The target is a putative tail fiber assembly protein from Enterobacterales.

Target sequence: MVRSQKCELMKTPFTSAQWQQQAGYEKQHLMGVAKEHIASLQYAVDLKMATDEEQAALAEWKKYCVLLNRVDCSAAPDIQWPELPS

Starting nanobody, numbered sequentially along the chain: QVQLVESGGGLVQAGGSLRLSCAASRRLEYLLTTAWFRQAPGKEREFVAKINHFMGFTTYGDSVKGRFTISRDNAEYLVYLQMDSLKPEDTAVYYCAAARYPVYGNSAENYKYWGQGTQVTVSS

A model of the two together, with the target as the first chain:
């Protein structure tokens, strides 16, 4: 029942919990971006309308999703993020 | 590929202001993070400022807080560094850097893409 806040002003921009919440928001956003790209590319592949570039892009976005899902937000701010697909 | 080109450097008297621009070859939403670094002769590269293009969150180095402002244009191709109340200690080559992922730390190692730099000289 003890509050952690001291009388002194906090000088750091974020606490550990705030960093973790920020990372969670960004992970959720990037997952949404990836899902949108995958959905449209998957339709092209399923309908046998995909170009070679679209097939390669689909594979890259699926790999990005796998790597992104493995990001551990509890390690914020020391997170190694996967790079967005080209 | 992402290409970055800085401009706006020059000579300015102490107490003056200068605005640097970083032109990106891709829209800024393609670059999740853009930053400014600087390097004075004989010193290590120093973090100046960064902006997260998704959340709009900005971070500043301690030596420039309250004097410098990072921002971007509405066309989403330019990142600015507004430098006010300039001091001789601000003399350096200023570099624009970018990463295609979120960056939370201030280390230059977090950035994959770099411009060639623009010289800022502040005379006393």
């Amino acid at each position: 029942m003890v509050r952690s806040q001291k009388c002194e002003l906090m000088k750091t921009p974020f606490t550990s919990a705030q960093w973790q919440q920020q990372a969670g928001y960004e992970k959720q956003h990037l997952m949404g971006v990836a899902k949108e790209h995958i959905a449209s590319l998957q339709y092209a592949v399923d309908l046998k309308m995909a170009t070679d570039e679209e097939q390669a892009a689909l594979a890259e976005w699926k790999k990005y999703c796998v790597l992104l899902n493995r990001v551990d937000c509890s390690a914020a701010p020391d997170i190694q993020w996967p790079e967005l697909p080209s | 590929q992402v290409q970055l080109v800085e401009s706006g450097g020059g000579l300015v008297q102490a107490g003056g202001s200068l605005r640097l621009s970083c032109a990106a070859s891709r829209r800024l939403e393609y670059l999740l993070t853009t930053a400014w670094f600087r390097q004075a002769p004989g010193k290590e590269r120093e973090f100046v400022a960064k902006i997260n293009h998704f959340m709009g969150f900005t971070t500043y180095g301690d030596s420039v807080k309250g004097r410098f402002t990072i921002s971007r244009d509405n066309a989403e191709y330019l990142v600015y560094l507004q430098m006010d109340s300039l001091k001789p200690e601000d003399t350096a080559v200023y570099y624009c850097a970018a990463a295609r992922y979120p960056v939370y730390g201030n280390s230059a190692e977090n950035y994959k893409y770099w411009g060639q730099g623009t010289q800022v000289t502040v005379s006393s």

All structures and binding outcomes here are computed predictions, not measurements.

## Variant 1

L32I + P102H + Y104F gives much lower predicted affinity than the starting design, which remains the reference. Originally, Leu32 in CDR1 rests against target Leu30 and Leu84, and Pro102 in CDR3 against target Glu26, Leu30 and Trp81. Binder Tyr104 hydrogen-bonds to target Glu26, which a phenylalanine side chain cannot do. The variant cannot be placed reliably on the target, and no single edit can be blamed.

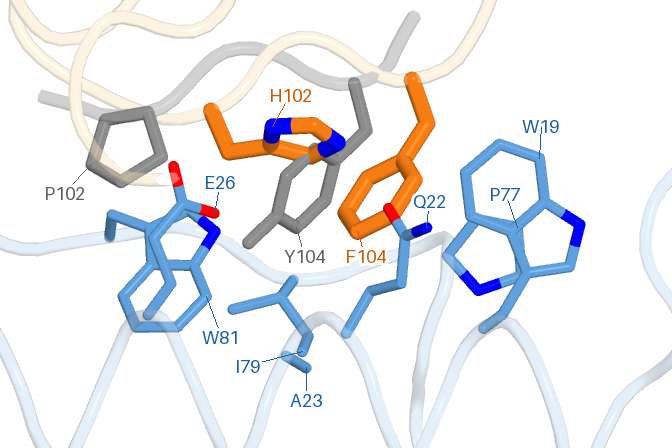
Y104F and P102H near target Trp19, Glu26 and Trp81, with old side chains in gray, new ones in orange and target residues in blue. In every panel, a dashed line is a polar contact in that particular model; only those that persist from model to model count as bonds in the text.

## Variant 2

With Y104K in CDR3, the modelled interaction gets weaker. Besides bonding to target Glu26, the tyrosine lies among target Trp19, Ala23, Pro77 and Trp81. The lysine variant yields no dependable binding geometry, but a charged amine plausibly suits these largely nonpolar surroundings poorly, even with a glutamate nearby. The edit is dropped.

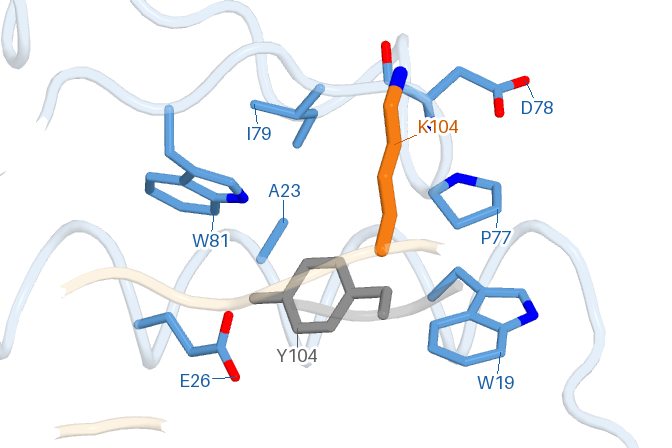
Y104K among target Trp19, Glu26, Pro77 and Trp81.

## Variant 3

R100G in CDR3 leaves predicted affinity about the same. Glycine gives up the arginine's packing against target Glu83 and its hydrogen bonds to the backbone of Leu84 and Pro85, but retains a backbone-to-backbone bond with Leu84. The binder shifts, bringing its Phe54 and Met55 against target Tyr25 and its Asp62 into a salt bridge with target Lys11. The arginine side chain may be dispensable, or these contacts may compensate. The reference keeps Arg100.

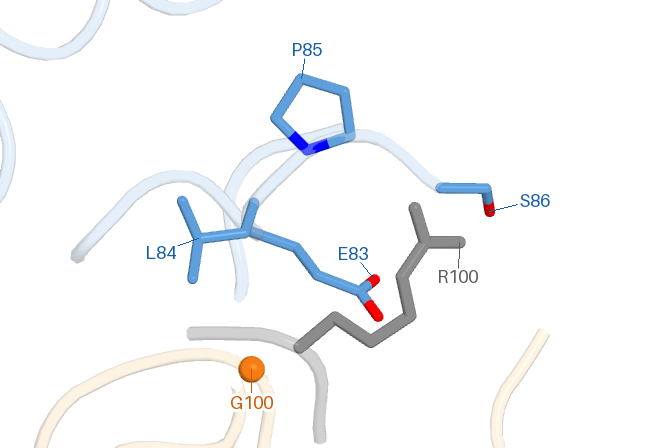
R100G beside target Glu83, Leu84 and Pro85.

## Variant 4

Y104Q is expected to have little effect on affinity. Glutamine still meets target Trp19 and Pro77, but lacks the tyrosine's contacts with Ala23, Glu26 and Trp81. An aromatic ring therefore seems unnecessary, and a neutral polar side chain appears easier to accommodate than lysine. The reference is unchanged.

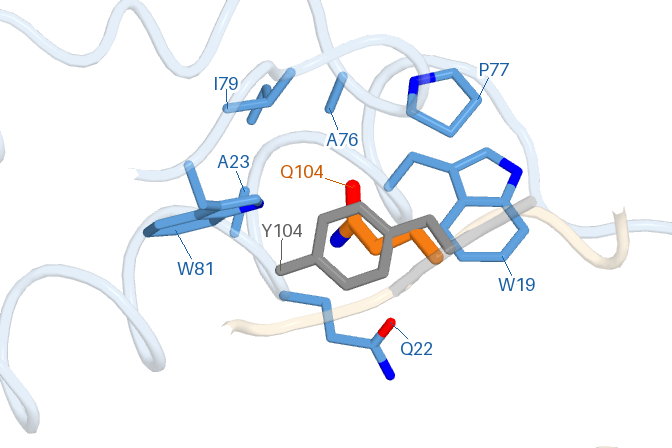
Y104Q with target Trp19, Ala23, Pro77 and Trp81.

## Variant 5

P102G makes the modelled interaction much weaker and is discarded. The proline ring in CDR3 sits against target Glu26, Leu30 and Trp81, whereas the glycine variant has no reliable placement. Glycine removes nonpolar surface and frees a backbone that proline constrains, and either effect could account for the loss.

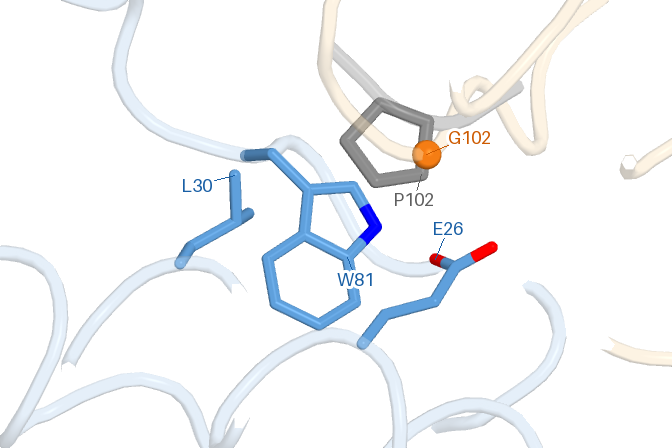
P102G facing target Glu26, Leu30 and Trp81.

## Variant 6

Predicted affinity is far lower with Y30R + R100W + P102I. In the reference, CDR1 Tyr30 only grazes target Leu84, while binder Arg100 bonds to the target's C-terminal backbone and Pro102 adjoins target Trp81. The new contacts are too uncertain to interpret. Replacing proline with a β-branched residue may distort CDR3, but the edits are not separated, and none is kept.

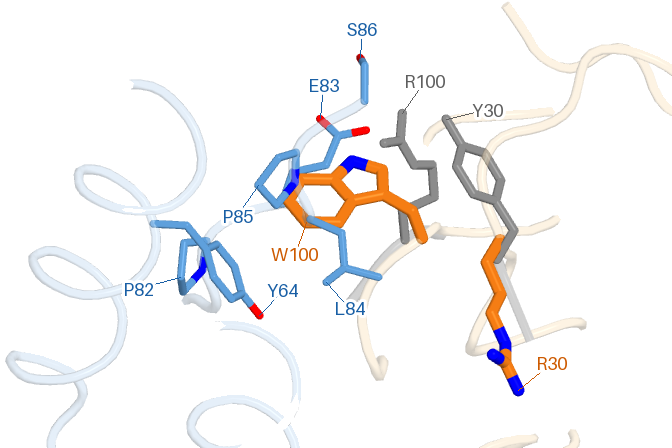
R100W and Y30R, with the variant laid onto the reference pose, near target Glu83, Leu84 and Pro85.

## Variant 7

M55Y + R100H + Y113T is expected to reduce affinity sharply. Met55 in CDR2 originally leans on target Glu26. In CDR3, Arg100 lies against target Glu83 and Tyr113 hydrogen-bonds to it. Shortening both partners of Glu83 could loosen this region, although without a trustworthy model of the complex the cause stays open. The reference stands.

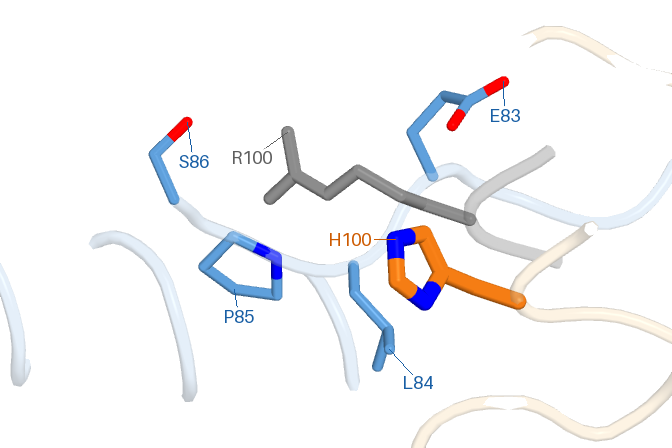
R100H next to target Glu83, Leu84 and Pro85.

## Variant 8

With F54L in CDR2, the modelled interaction gets much stronger. Phenylalanine contacts Glu26 and His29 on a target helix; leucine keeps both and also reaches Leu30. The binder shifts, and its Tyr104 gains a hydrogen bond to target Trp81 while leaving Ala23. The smaller, branched side chain probably fits the helix surface more closely than the flat ring. This variant becomes the reference.

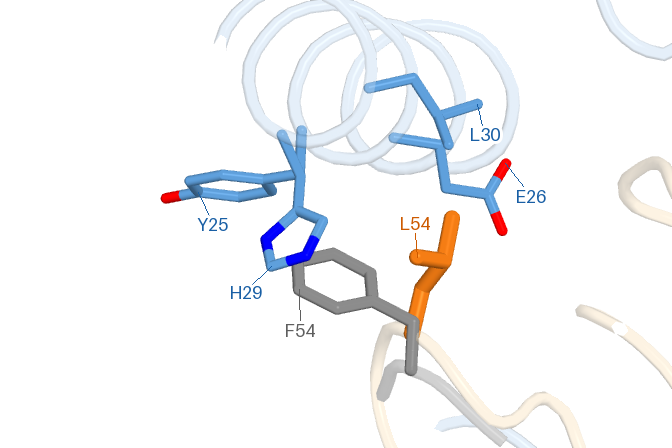
F54L against target Glu26, His29 and Leu30.

## Variant 9

T59I in CDR2 lowers predicted affinity. Threonine has no persistent target contact, whereas isoleucine meets target Trp19. The binder repositions, adding contacts from its Phe57 to target Trp19 and its Met55 to target Gln22. Binder Tyr104 returns to target Ala23 and loses its hydrogen bond to Trp81. The added packing may not repay this rearrangement, and Thr59 stays.

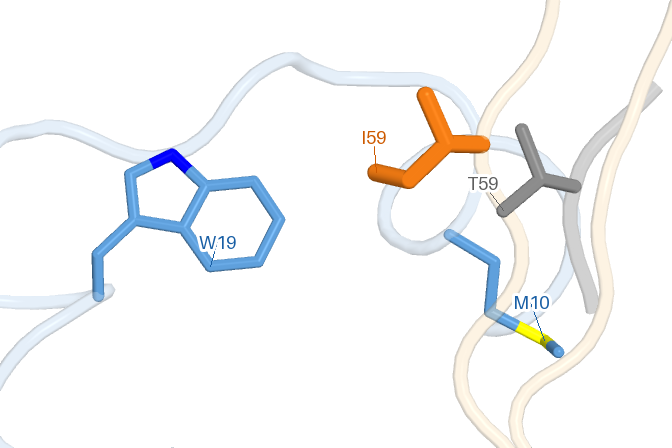
T59I near target Met10 and Trp19.

## Variant 10

K112Y in CDR3 weakens the modelled interaction greatly. Lysine forms a salt bridge with target Glu83, but tyrosine hardly reaches that residue and the binder moves. A neutral ring cannot replace the charge pairing, which likely secures CDR3 to the target's C-terminal loop. The reference retains Lys112.

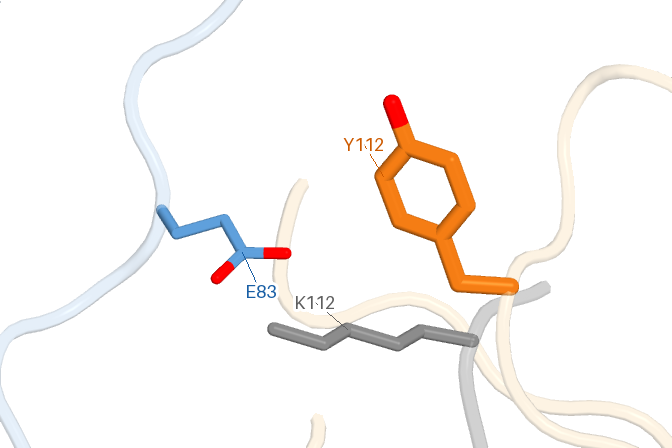
K112Y opposite target Glu83.

## Variant 11

After M55G, predicted affinity is much lower. In the reference, this CDR2 methionine lies across target Tyr25 and Glu26. Glycine makes no lasting contact, the pose changes, and binder Tyr104 loses its hydrogen bond to target Trp81. A substantial side chain seems necessary here to brace CDR2 against the helix. The edit is dropped.

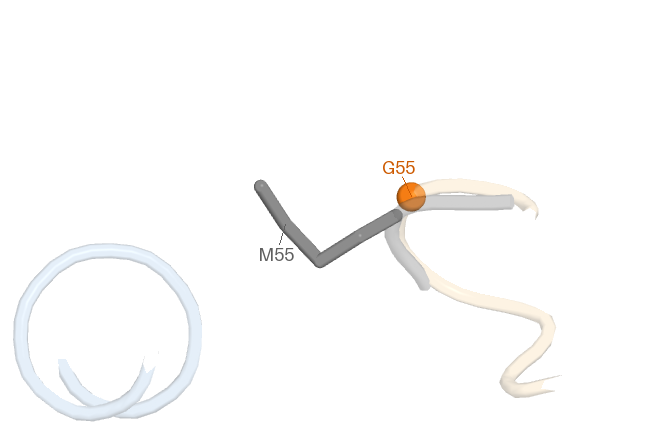
M55G, with the old binder laid onto the new pose and no target residue close enough to be drawn.

## Variant 12

Y101M + P102F in CDR3 is expected to enhance affinity. Met101 keeps the tyrosine's contact with target Trp81 but not Glu83, and Phe102 covers target Glu26, Leu30 and Trp81 as proline did. The binder also resettles: its Leu54 trades target Leu30 for Tyr25, Met55 reaches target Gln22, and Phe57 meets target Phe14. Neither edit can be credited alone, but the result suggests that nonpolar packing at position 102 can serve without proline's rigidity. Both edits enter the reference.

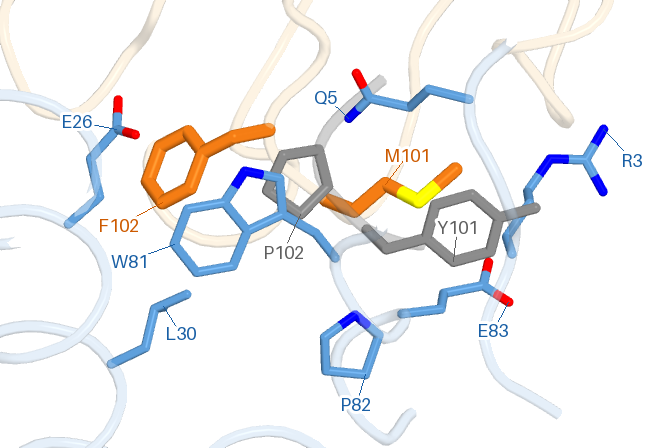
P102F and Y101M around target Glu26, Leu30, Trp81 and Glu83.

## Variant 13

Predicted affinity is higher with N52R + M55Y + F102P. In CDR2, Asn52 offers a hydrogen bond to target Glu26; the longer, positively charged arginine lies against that glutamate, forms a salt bridge with it and hydrogen-bonds to target Gln22. Binder Tyr55 keeps the methionine's contacts with target Tyr25 and Glu26, exchanging Gln22 for His29. The restored Pro102 has the same partners as phenylalanine.

As the pose adjusts, binder Leu54 regains target Leu30 and Tyr104 bonds to the backbone of target Ala23. Charge pairing and broad aromatic packing plausibly suit this helix, though no edit is isolated. M55Y, also present in variant 7, is evidently acceptable in this setting. This variant is the new reference.

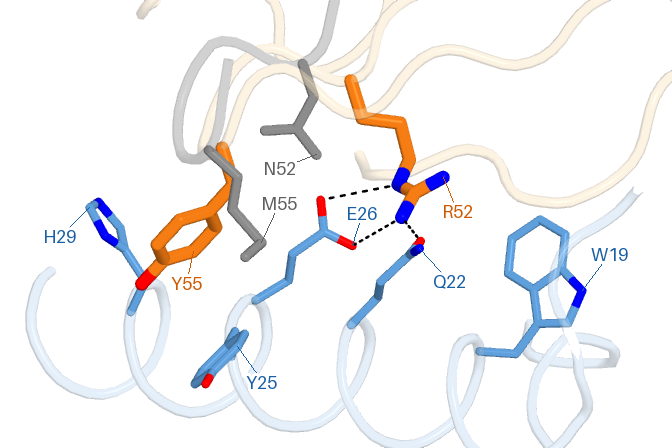
M55Y and N52R along target Gln22, Tyr25, Glu26 and His29.

## Variant 14

The modelled interaction gets weaker with F57R + M101R. In CDR2, Arg57 keeps the phenylalanine's contact with target Gln22 but exchanges Glu26 for Phe14. Binder Arg101 touches target Trp81 and Glu83, as methionine does in the current reference. Binder Arg100 loses its packing against target Leu84, and Tyr104 its bond to target Ala23. Neither new arginine forms a salt bridge, so the cost of shielding their charges from water may go unpaid. Both edits are dropped.

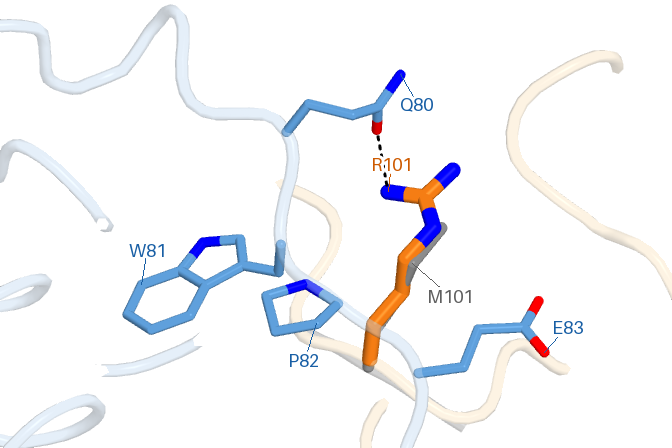
M101R beside target Trp81 and Glu83.

## Variant 15

Predicted affinity is essentially unchanged by M101A + P102M. Binder Ala101 only brushes target Trp81, Pro82 and Glu83, and Met102 keeps target Glu26 and Trp81 but not Leu30. A new hydrogen bond from binder Tyr55 to target His29 may offset the reduced packing. Bulk at position 101 appears optional in this combination. The reference stays as it is.

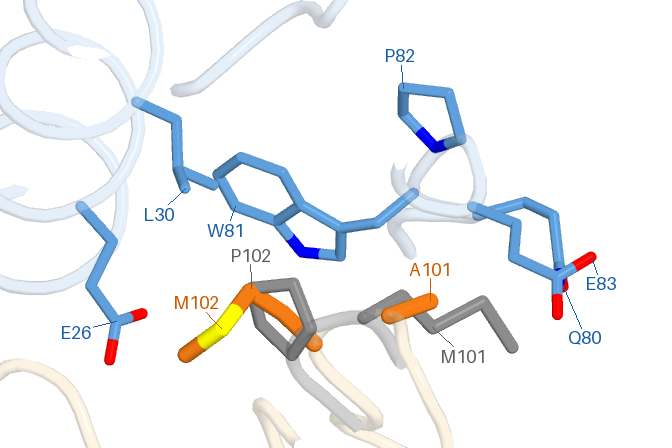
P102M and M101A near target Glu26, Leu30, Trp81 and Glu83.

## Variant 16

T59I, applied to the current reference, leaves the modelled interaction about as strong as before. Threonine and isoleucine alike make only glancing contact with target Phe14 and Trp19, while binder Pro102 loses its contact with target Glu26. Unlike in variant 9, the binder does not reposition, which may explain the different outcome. The edit is not carried forward.

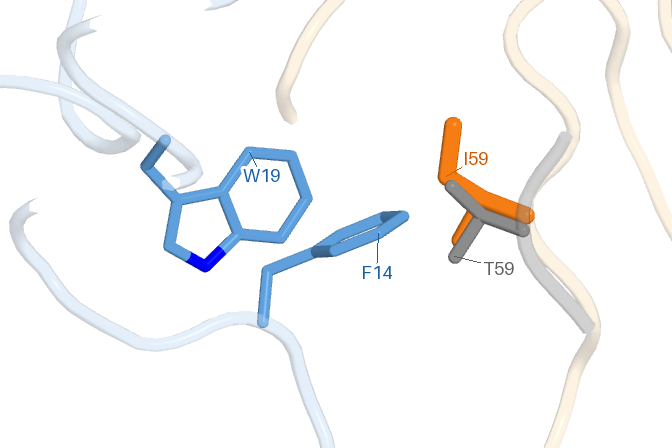
T59I beside target Phe14 and Trp19.

## Variant 17

L54W + Y55L + F57Y in CDR2 is expected to reduce affinity. Trp54 lacks the leucine's contact with target Leu30, as the original phenylalanine did. Leu55 keeps only target Tyr25, and Tyr57 moves from target Glu26 to Phe14. Binder Tyr104 also loses its bond to target Ala23. Poorer coverage of the helix is a likely cause, though it cannot be assigned to one edit. The reference is retained.

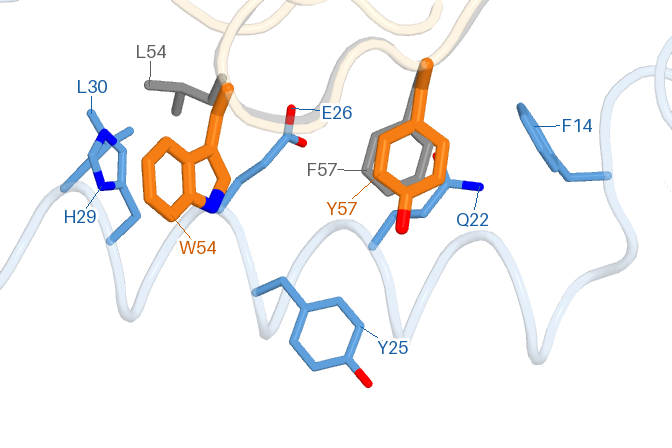
L54W and F57Y with target Phe14, Gln22, Glu26, His29 and Leu30.

## Final design

Variant 13 is the best design overall. It differs from the start by N52R + F54L + M55Y + Y101M, with much higher predicted affinity and a confidently modelled interface.

Final sequence: QVQLVESGGGLVQAGGSLRLSCAASRRLEYLLTTAWFRQAPGKEREFVAKIRHLYGFTTYGDSVKGRFTISRDNAEYLVYLQMDSLKPEDTAVYYCAAARMPVYGNSAENYKYWGQGTQVTVSS

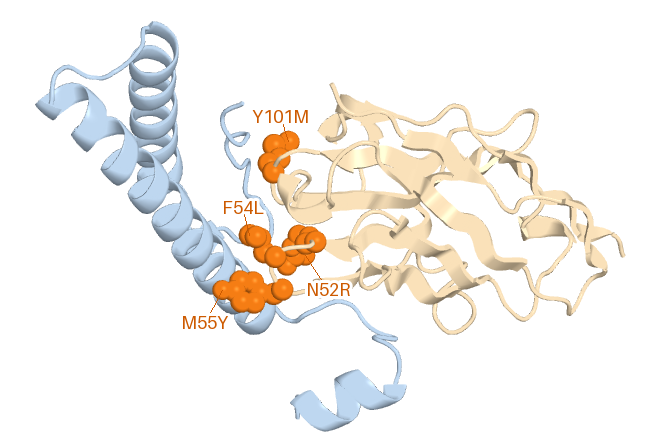
The whole final complex, with the target in pale blue, the binder in pale orange and side chains that differ from the start as orange spheres.

## What the predictions favor

Against the target's helical face from Gln22 to Leu30, the predictions favor a close-fitting CDR2. Leucine in place of an aromatic ring at binder position 54 is the only improvement traced to a single edit. Position 55 calls for a sizeable side chain, such as methionine or tyrosine, over target Tyr25 and Glu26. Arginine at position 52, paired with that glutamate, is favored as part of a combination.

In CDR3, the predictions favor proline, phenylalanine or methionine at position 102 against target Trp81, the latter two seen only alongside an edit at 101. They also favor neutral tyrosine or glutamine at 104 near target Trp19 and Pro77, and lysine at 112 to pair with target Glu83. Binder positions 100 and 101 can tolerate small side chains, with position 100 still bonding to target Leu84 through its backbone.

The changes to avoid are glycine at binder position 55 or 102, lysine at 104, and loss of the salt bridge at 112. Arginines introduced together at 57 and 101 also lower predicted affinity, and isoleucine at 59 brings no predicted gain even when it adds contacts.